# Fitting a minibinder to a SWIM-type domain protein

The surface to be covered is mostly helical, with a short stretch of strand and a few loop residues, and it mixes aromatic side chains with charged ones. It belongs to a SWIM-type domain-containing protein from Nostocales.

Target sequence: MKVSSELMSQTMSKYVLSSLLYQMDRTKWTKNFNQHDLTIEAWATGVWVKQAGLVSYADLAKVLKLEADTKAYQLSVEKVPGGFLVSSFQGGARKYSVSIKNKKWTCDCMRYRCWFNRMQEELPQLYKALNHKIFCHHIVAAYEHQKFLKQNS

Starting minibinder, 70 residues: MLEAFLEAFRRLPPEEQERFTRELEEFLADFDISLPEAFQLVMYRINPKAYDRGKRRLRALRYLRNQAQQ

The predicted pose of the binder on its target:
């Protein structure tokens, strides 16, 4: 099954790869692990990762949610008319615009746009494991900020 | 910041503190990932409740800091 390099890069970050190897089974990772020299293939039953084996879409979805959650709590969020401005995890002055449109959370970042445009077609089994939700750490940050504000208003 | 999770770490039972420290050192030696990210990932594996407490504290601290700066 052919997956675009764009979708693969927006899905299999070094955080995700490290987390998969660590959270699943420590016996599948070694001192010689090189996260930059990996072969990654999408199969019907999961993602094949050289040196780690087959990773189920359920496990991948779990790690993707953990990545977003972990990064989200490091971001600053500002409520603005029409939504939220969220800082960049990489730093710098760039802010990302998160809004709610037709009861769905959206973001203008590259990760969200790539998943929105490509996930259902290129990784349908992962999309199903994510409960057909498209998200990023900016969306999670804004959502958690809104929830916190409601609990303390 | 890592400070919220340091509090969660300090509340862990001694045996979990020892396991956490060992696994964090091994993880950082094997993977090119930042300390704040590794800390949270290992905490989640060792004690998910402590991870949840740390993230709630971080959210609260960020909210209070943003209020004070206005």
């Amino acid at each position: 099954m052919k997956v675009s390099s764009e979708l693969m890069s927006q899905t299999m970050s070094k955080y995700v790869l490290s987390s998969l190897l660590y959270q699943m089974d420590r016996t599948k990772w070694t001192k010689n692990f090189n996260q930059h020299d990996l072969t990654i293939e999408a199969w019907a039953t999961g993602v094949w990762v050289k040196q780690a084996g087959l990773v189920s879409y359920a496990d991948l979805a779990k790690v993707l949610k953990l990545e977003a959650d972990t990064k989200a709590y490091q971001l600053s969020v500002e409520k603005v008319p029409g939504g939220f401005l969220v800082s960049s995890f990489q730093g710098g002055a760039r802010k990302y615009s998160v809004s709610i449109k037709n009861k769905k959370w959206t973001c203008d970042c590259m990760r969200y746009r790539c998943w929105f445009n490509r996930m259902q077609e290129e990784l349908p089994q992962l999309y199903k494991a994510l409960n057909h939700k498209i998200f990023c750490h900016h969306i999670v940050a804004a959502y958690e900020h809104q929830k916190f504000l409601k609990q303390n208003s | 910041m890592l400070e919220a999770f340091l509090e969660a770490f300090r509340r862990l039972p001694p045996e979990e503190q020892e396991r956490f420290t060992r696994e964090l050192e091994e993880f950082l030696a094997d993977f090119d990932i930042s300390l704040p990210e590794a800390f949270q990932l290992v905490m989640y594996r060792i004690n998910p409740k402590a991870y949840d407490r740390g993230k709630r504290r971080l959210r609260a601290l960020r909210y209070l800091r943003n209020q004070a700066q206005q």

All structures and binding outcomes here are computed, not measured. Each candidate is made from the template, the best design so far. The first template is the starting sequence, which cannot be placed reliably on the target.

## Binder helix 4 and the target's aromatic patch

As a variant of the starting design, R59F/A60K is predicted to be a stronger binder. A defined pose appears, with binder F59 against target A72, Y73 and E144, and binder K60 against target F148. A phenyl ring plausibly suits this largely nonpolar patch better than arginine, though the two mutations share the credit. This becomes the template.

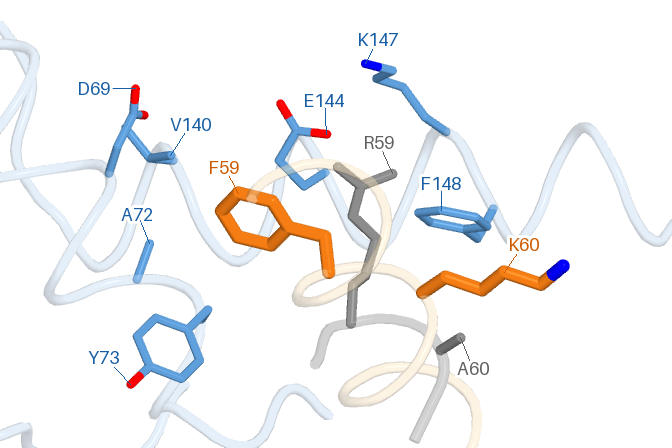
R59F/A60K near target A72, Y73, E144 and F148, with old side chains gray, new ones orange and target residues blue. Only one of the repeated predictions is pictured each time, with dashes for its possible hydrogen bonds; the description keeps to bonds found in a majority of the models.

Next is Y63L/N66F, modelled to bind far more weakly than the template. Binder Y63 had rested on target H145, F148 and L149, while binder N66 hydrogen-bonded to the backbone of target V77. Leucine offers less flat surface and phenylalanine cannot make that bond, so either could explain why the pose becomes uncertain.

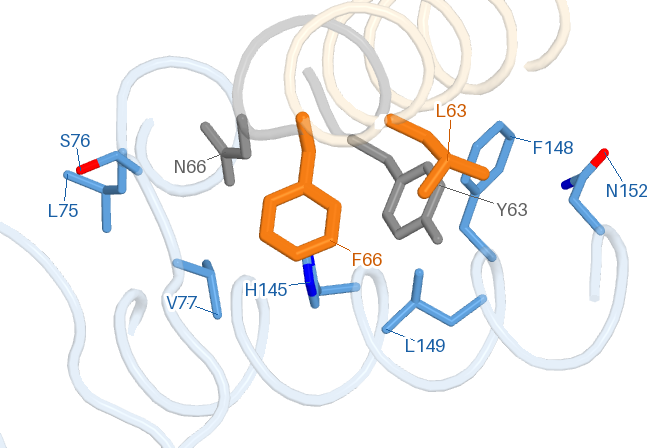
Y63L/N66F beside target V77, H145, F148 and L149.

In the L58W/N66H variant, predicted binding is weaker than in the template. Binder W58 keeps leucine's contact with target Y73 and adds a hydrogen bond to its backbone. However, binder H66 loses target V77, and binder R62 stops packing against target Y73. These losses seem to outweigh the gain.

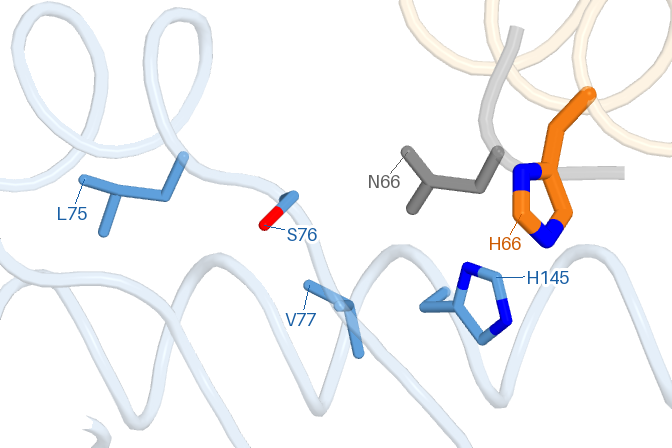
N66H beside target L75, S76 and V77.

F59H is expected to leave the binder less able to bind. With phenylalanine's contacts to target A72, Y73 and E144 gone, no reliable pose remains. Histidine is probably too small and polar here.

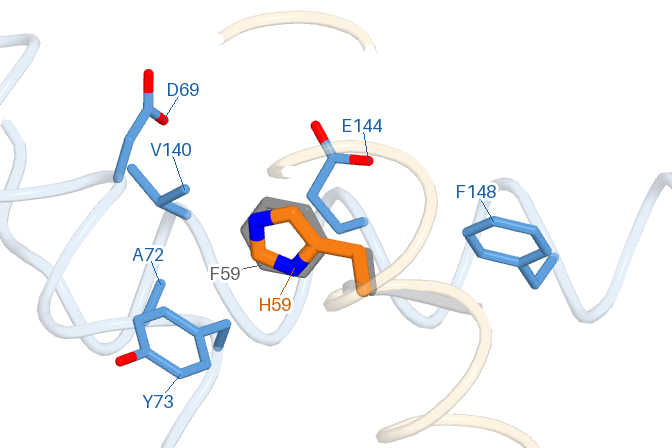
F59H near target A72, Y73 and E144.

D30R/F59Y is a weaker binder than the template in the prediction. Binder R30 leans on target T30, which aspartate only grazed. Binder Y59 keeps target Y73 and E144 but loses A72, and binder Y63 trades target H145 for N152. Either mutation could be responsible.

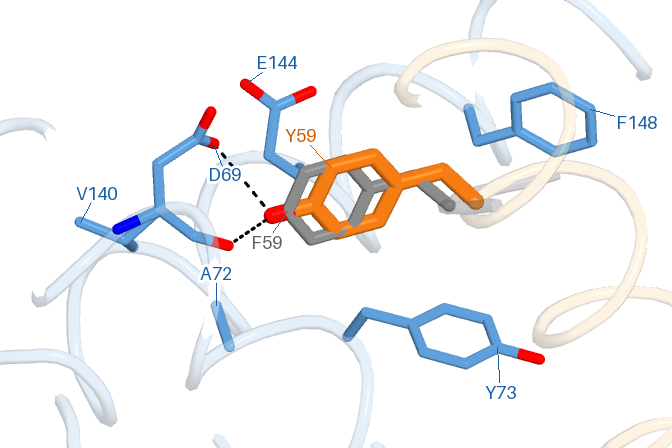
F59Y, from D30R/F59Y, near target A72, Y73 and E144.

Taken alone, F59Y is also computed to bind more weakly. Tyrosine touches the same target residues as phenylalanine, but binder Y63 again loses target H145, and gains at binder Q40 and R45 apparently do not compensate. As with histidine, added polarity seems unwelcome.

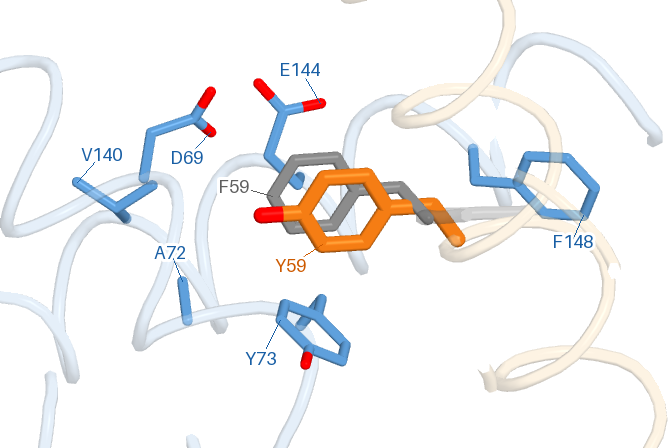
F59Y alone near target A72, Y73 and E144.

## Binder helices 2 and 3 around target Y22

With L41I, modelled binding is stronger than in the template. Binder I41, in helix 3, keeps target Y15 and S19, exchanges L66 for Y22, and hydrogen-bonds through its backbone to target Q23. Binder F27, Q40 and R45 also gain contacts, suggesting that the beta-branched side chain seats this face better. L41I is carried forward.

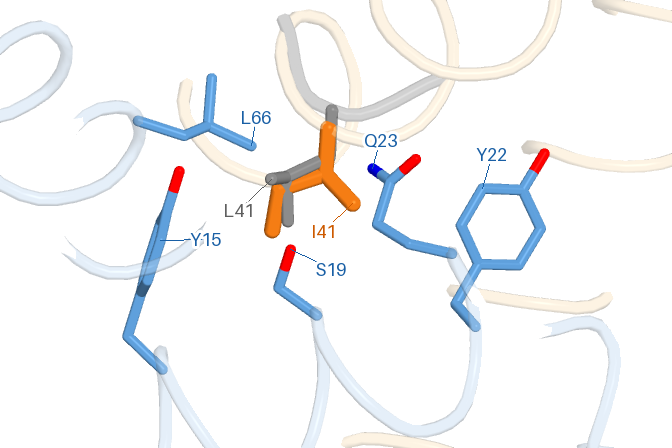
L41I among target Y15, S19, Y22, Q23 and L66.

I46L is expected to leave the binder just as able to bind. Both side chains merely brush target Y22, so their shape probably matters little. The template keeps isoleucine.

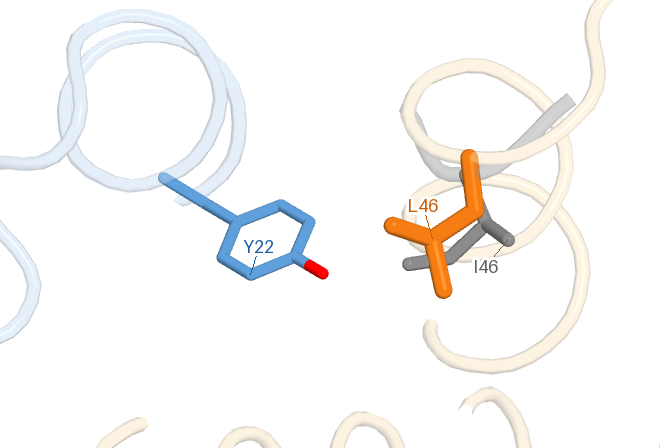
I46L beside target Y22.

As a variant of the template, E23Q/I33T is a weaker predicted binder. Binder Q23 retains the hydrogen bond to target Y22 but not the packing. In the binder's loop, I33 had covered target K14, Y15 and S18, whereas the smaller, polar threonine finds no lasting partner. Lost packing at either site is a likely cause.

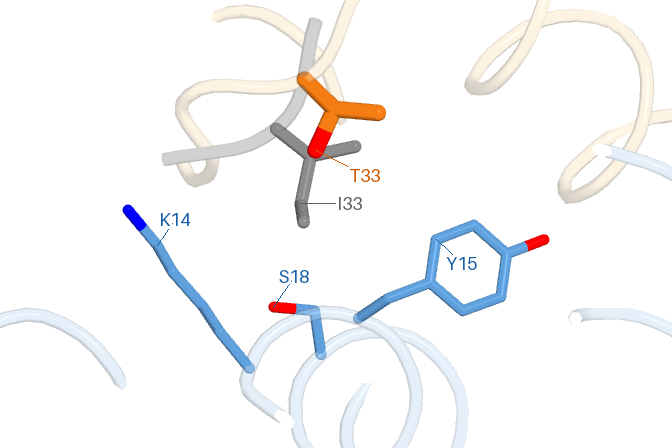
I33T near target K14, Y15 and S18.

The candidate R45L/L58A is computed to bind far more weakly. Binder L45 still touches target Y22 and Q23, but cannot replace arginine's salt bridge to target D25 or its hydrogen bond to the Y22 backbone. Binder A58 still reaches target Y73. The lost polar bonds look costly, although this pair does not isolate them.

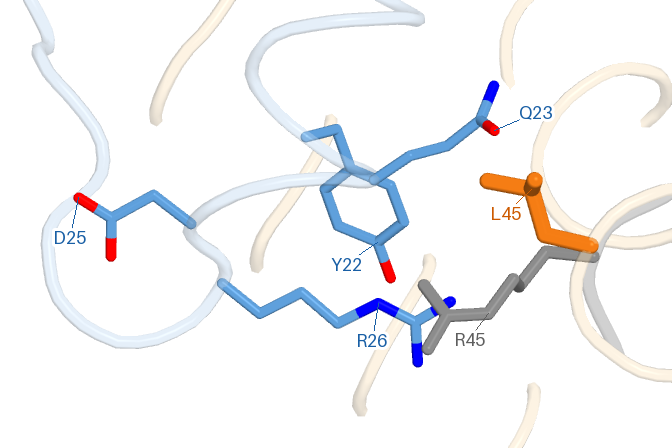
R45L near target Y22, Q23 and D25.

In the F27L/R45E variant, predicted binding is weaker. Binder L27 keeps target Y22 but swaps S18 for W29. Binder E45 retains only packing against target Y22, and replaces the positive partner of target D25 with a like charge, which plausibly contributes.

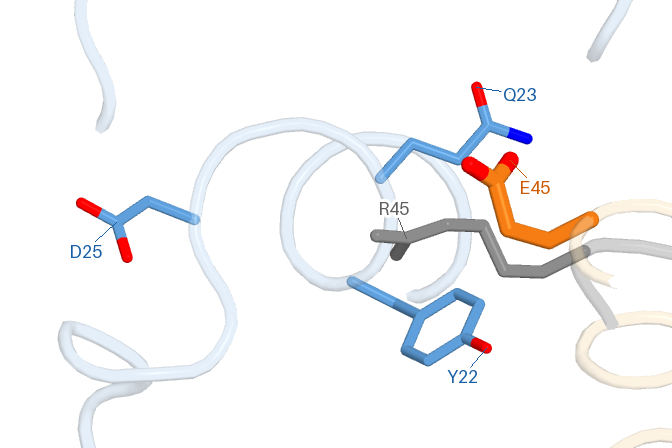
R45E near target Y22, Q23 and D25.

## The binder's loop region and the length of helix 4

F31T/K55R is expected to leave the binder better able to bind. Binder R55 keeps lysine's salt bridge to target D69 and adds one to E144, as a broad guanidinium group can. Binder T31 gives up phenylalanine's packing on target S18, L21 and T27, while binder F27 and D30 take up contact with T27. Either change may help, and both enter the template.

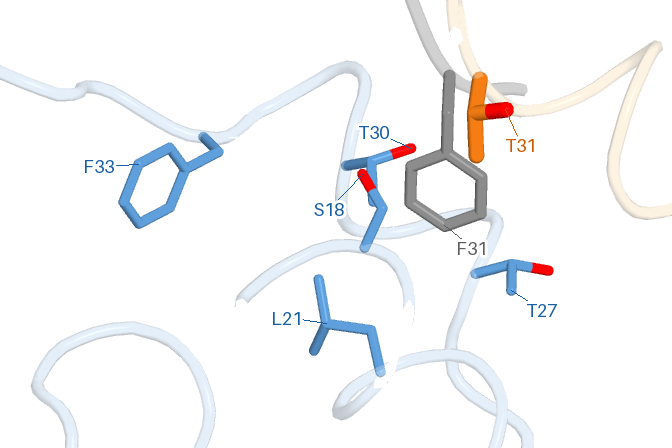
F31T near target S18, L21, T27 and T30.

Against this new template, D30R is predicted to be a weaker binder. Binder D30 had hydrogen-bonded to target T27 and T30 and lain against T27 and K28; arginine makes only a backbone-to-backbone bond with target K31. The salt bridge from binder R45 to target D25 also disappears. The short carboxylate seems to fit this setting better.

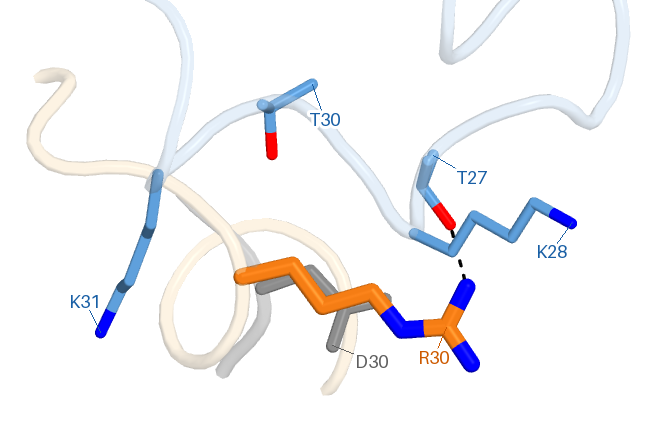
D30R near target T27, K28, T30 and K31.

Next, L58A/Y63F is modelled to bind about as strongly as the template, which stays unchanged. Binder A58 still meets target Y73, and binder F63 keeps target H145, F148 and L149. Leucine's bulk and tyrosine's hydroxyl both appear dispensable, which points to R45L as the likelier problem in R45L/L58A.

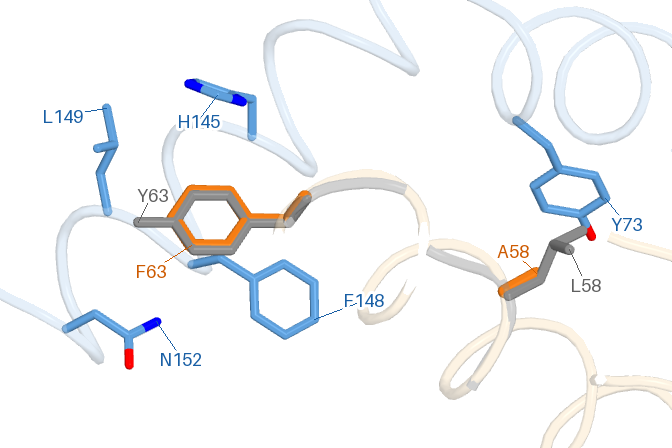
L58A/Y63F beside target Y73, H145, F148 and L149.

With R62E/R65Q, computed binding is far weaker. Binder R62 had lain against target Y73 and hydrogen-bonded to the L75 backbone, while binder R65 bonded to the backbone of target Y73. Now glutamate only skims the surface and glutamine has no stable contact. These backbone groups probably need long hydrogen-bond donors.

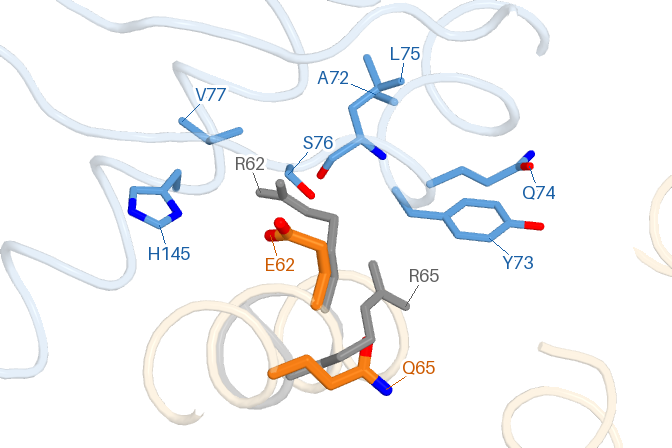
R62E/R65Q near target Y73, L75, S76 and V77.

I46L/R55L is expected to leave the binder far less able to bind. Binder L55 still touches target D69 but loses the salt bridges to D69 and E144, and binder Y51 loses its hydrogen bond to D69. Binder L46 drops a marginal contact with target Y22. Since I46L was neutral earlier, R55L is the probable cause.

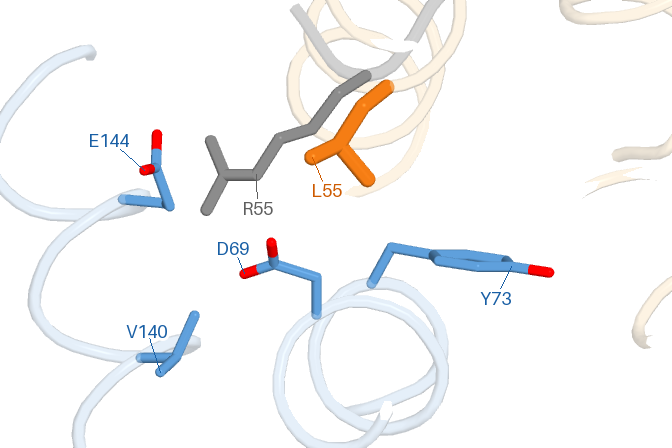
R55L near target D69 and E144.

As a variant of the template, D30R/Y44M is predicted to be about equally effective, and is not kept. Binder R30 trades aspartate's hydrogen bonds for packing on target W29, which binder F27 and T31 also reach. Binder M44 only grazes target K62 and L66, where tyrosine had packed. The contacts do not clearly explain why this pair fares better than D30R alone.

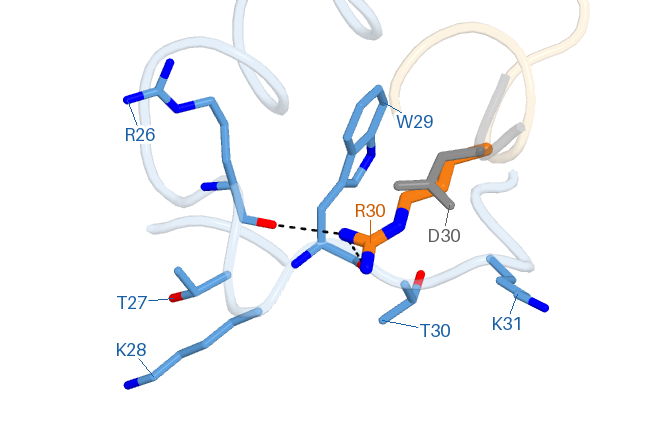
D30R, from D30R/Y44M, near target T27, W29 and T30.

The candidate D32R/E37T is modelled to bind more weakly. Binder D32 had formed a salt bridge with target K14, whereas arginine holds no contact, perhaps through charge repulsion. Binder T37 keeps glutamate's packing on target Y15 and T70, though binder Q40 loses its hydrogen bond to T70, so both mutations may matter.

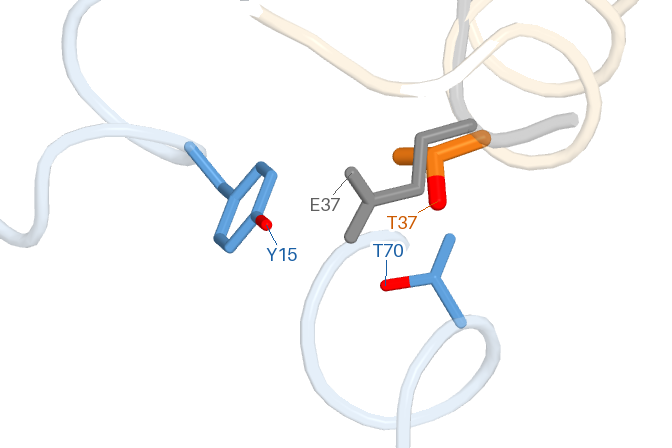
E37T beside target Y15 and T70.

In the F59Y/R62D variant, predicted binding is far weaker. Binder Y59 loses target D69 and A72 while gaining F148. Binder D62 scarcely reaches target Y73 and lacks arginine's bond to the L75 backbone. A short acid here probably compounds the cost already seen for F59Y.

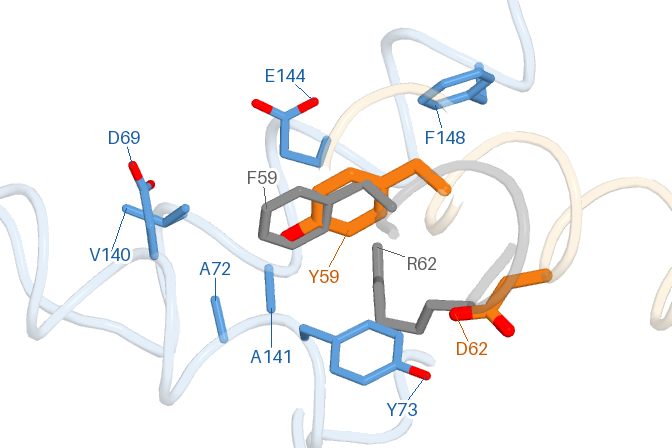
F59Y/R62D near target A72, Y73, E144 and F148.

## The whole interface

The best design carries F31T/L41I/K55R/R59F/A60K. It is predicted to bind far better than the start, with a confidently modelled interface.

Final sequence: MLEAFLEAFRRLPPEEQERFTRELEEFLADTDISLPEAFQIVMYRINPKAYDRGRRRLFKLRYLRNQAQQ

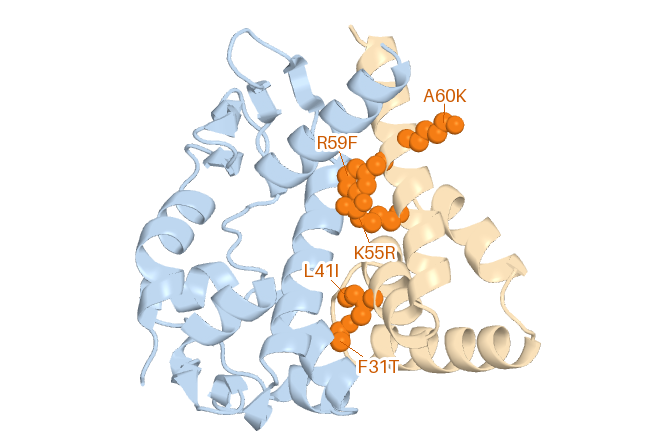
The final complex, with the target pale blue, the binder pale orange and side chains that differ from the start as orange spheres.

On binder helix 4, the predictions favor phenylalanine at 59 against target A72 and Y73, with K60 and either tyrosine or phenylalanine at 63 against target F148. Polar contacts surround these rings: binder R55 bridges target D69 and E144, while binder R62, R65 and N66 hydrogen-bond to the target backbone at Y73, L75 and V77.

Across the rest of the binder, they favor isoleucine at 41 and hydrophobic packing from F27 and I33, along with R45 for target D25, D32 for target K14 and D30 for target T27. Several of these preferences rest on paired mutations and are correspondingly less certain.

Binder position 46 tolerates leucine, and 58 appears to tolerate alanine. The predictions argue against more polar rings at binder position 59, acids at 62, and removing or reversing the charges that form salt bridges with the target.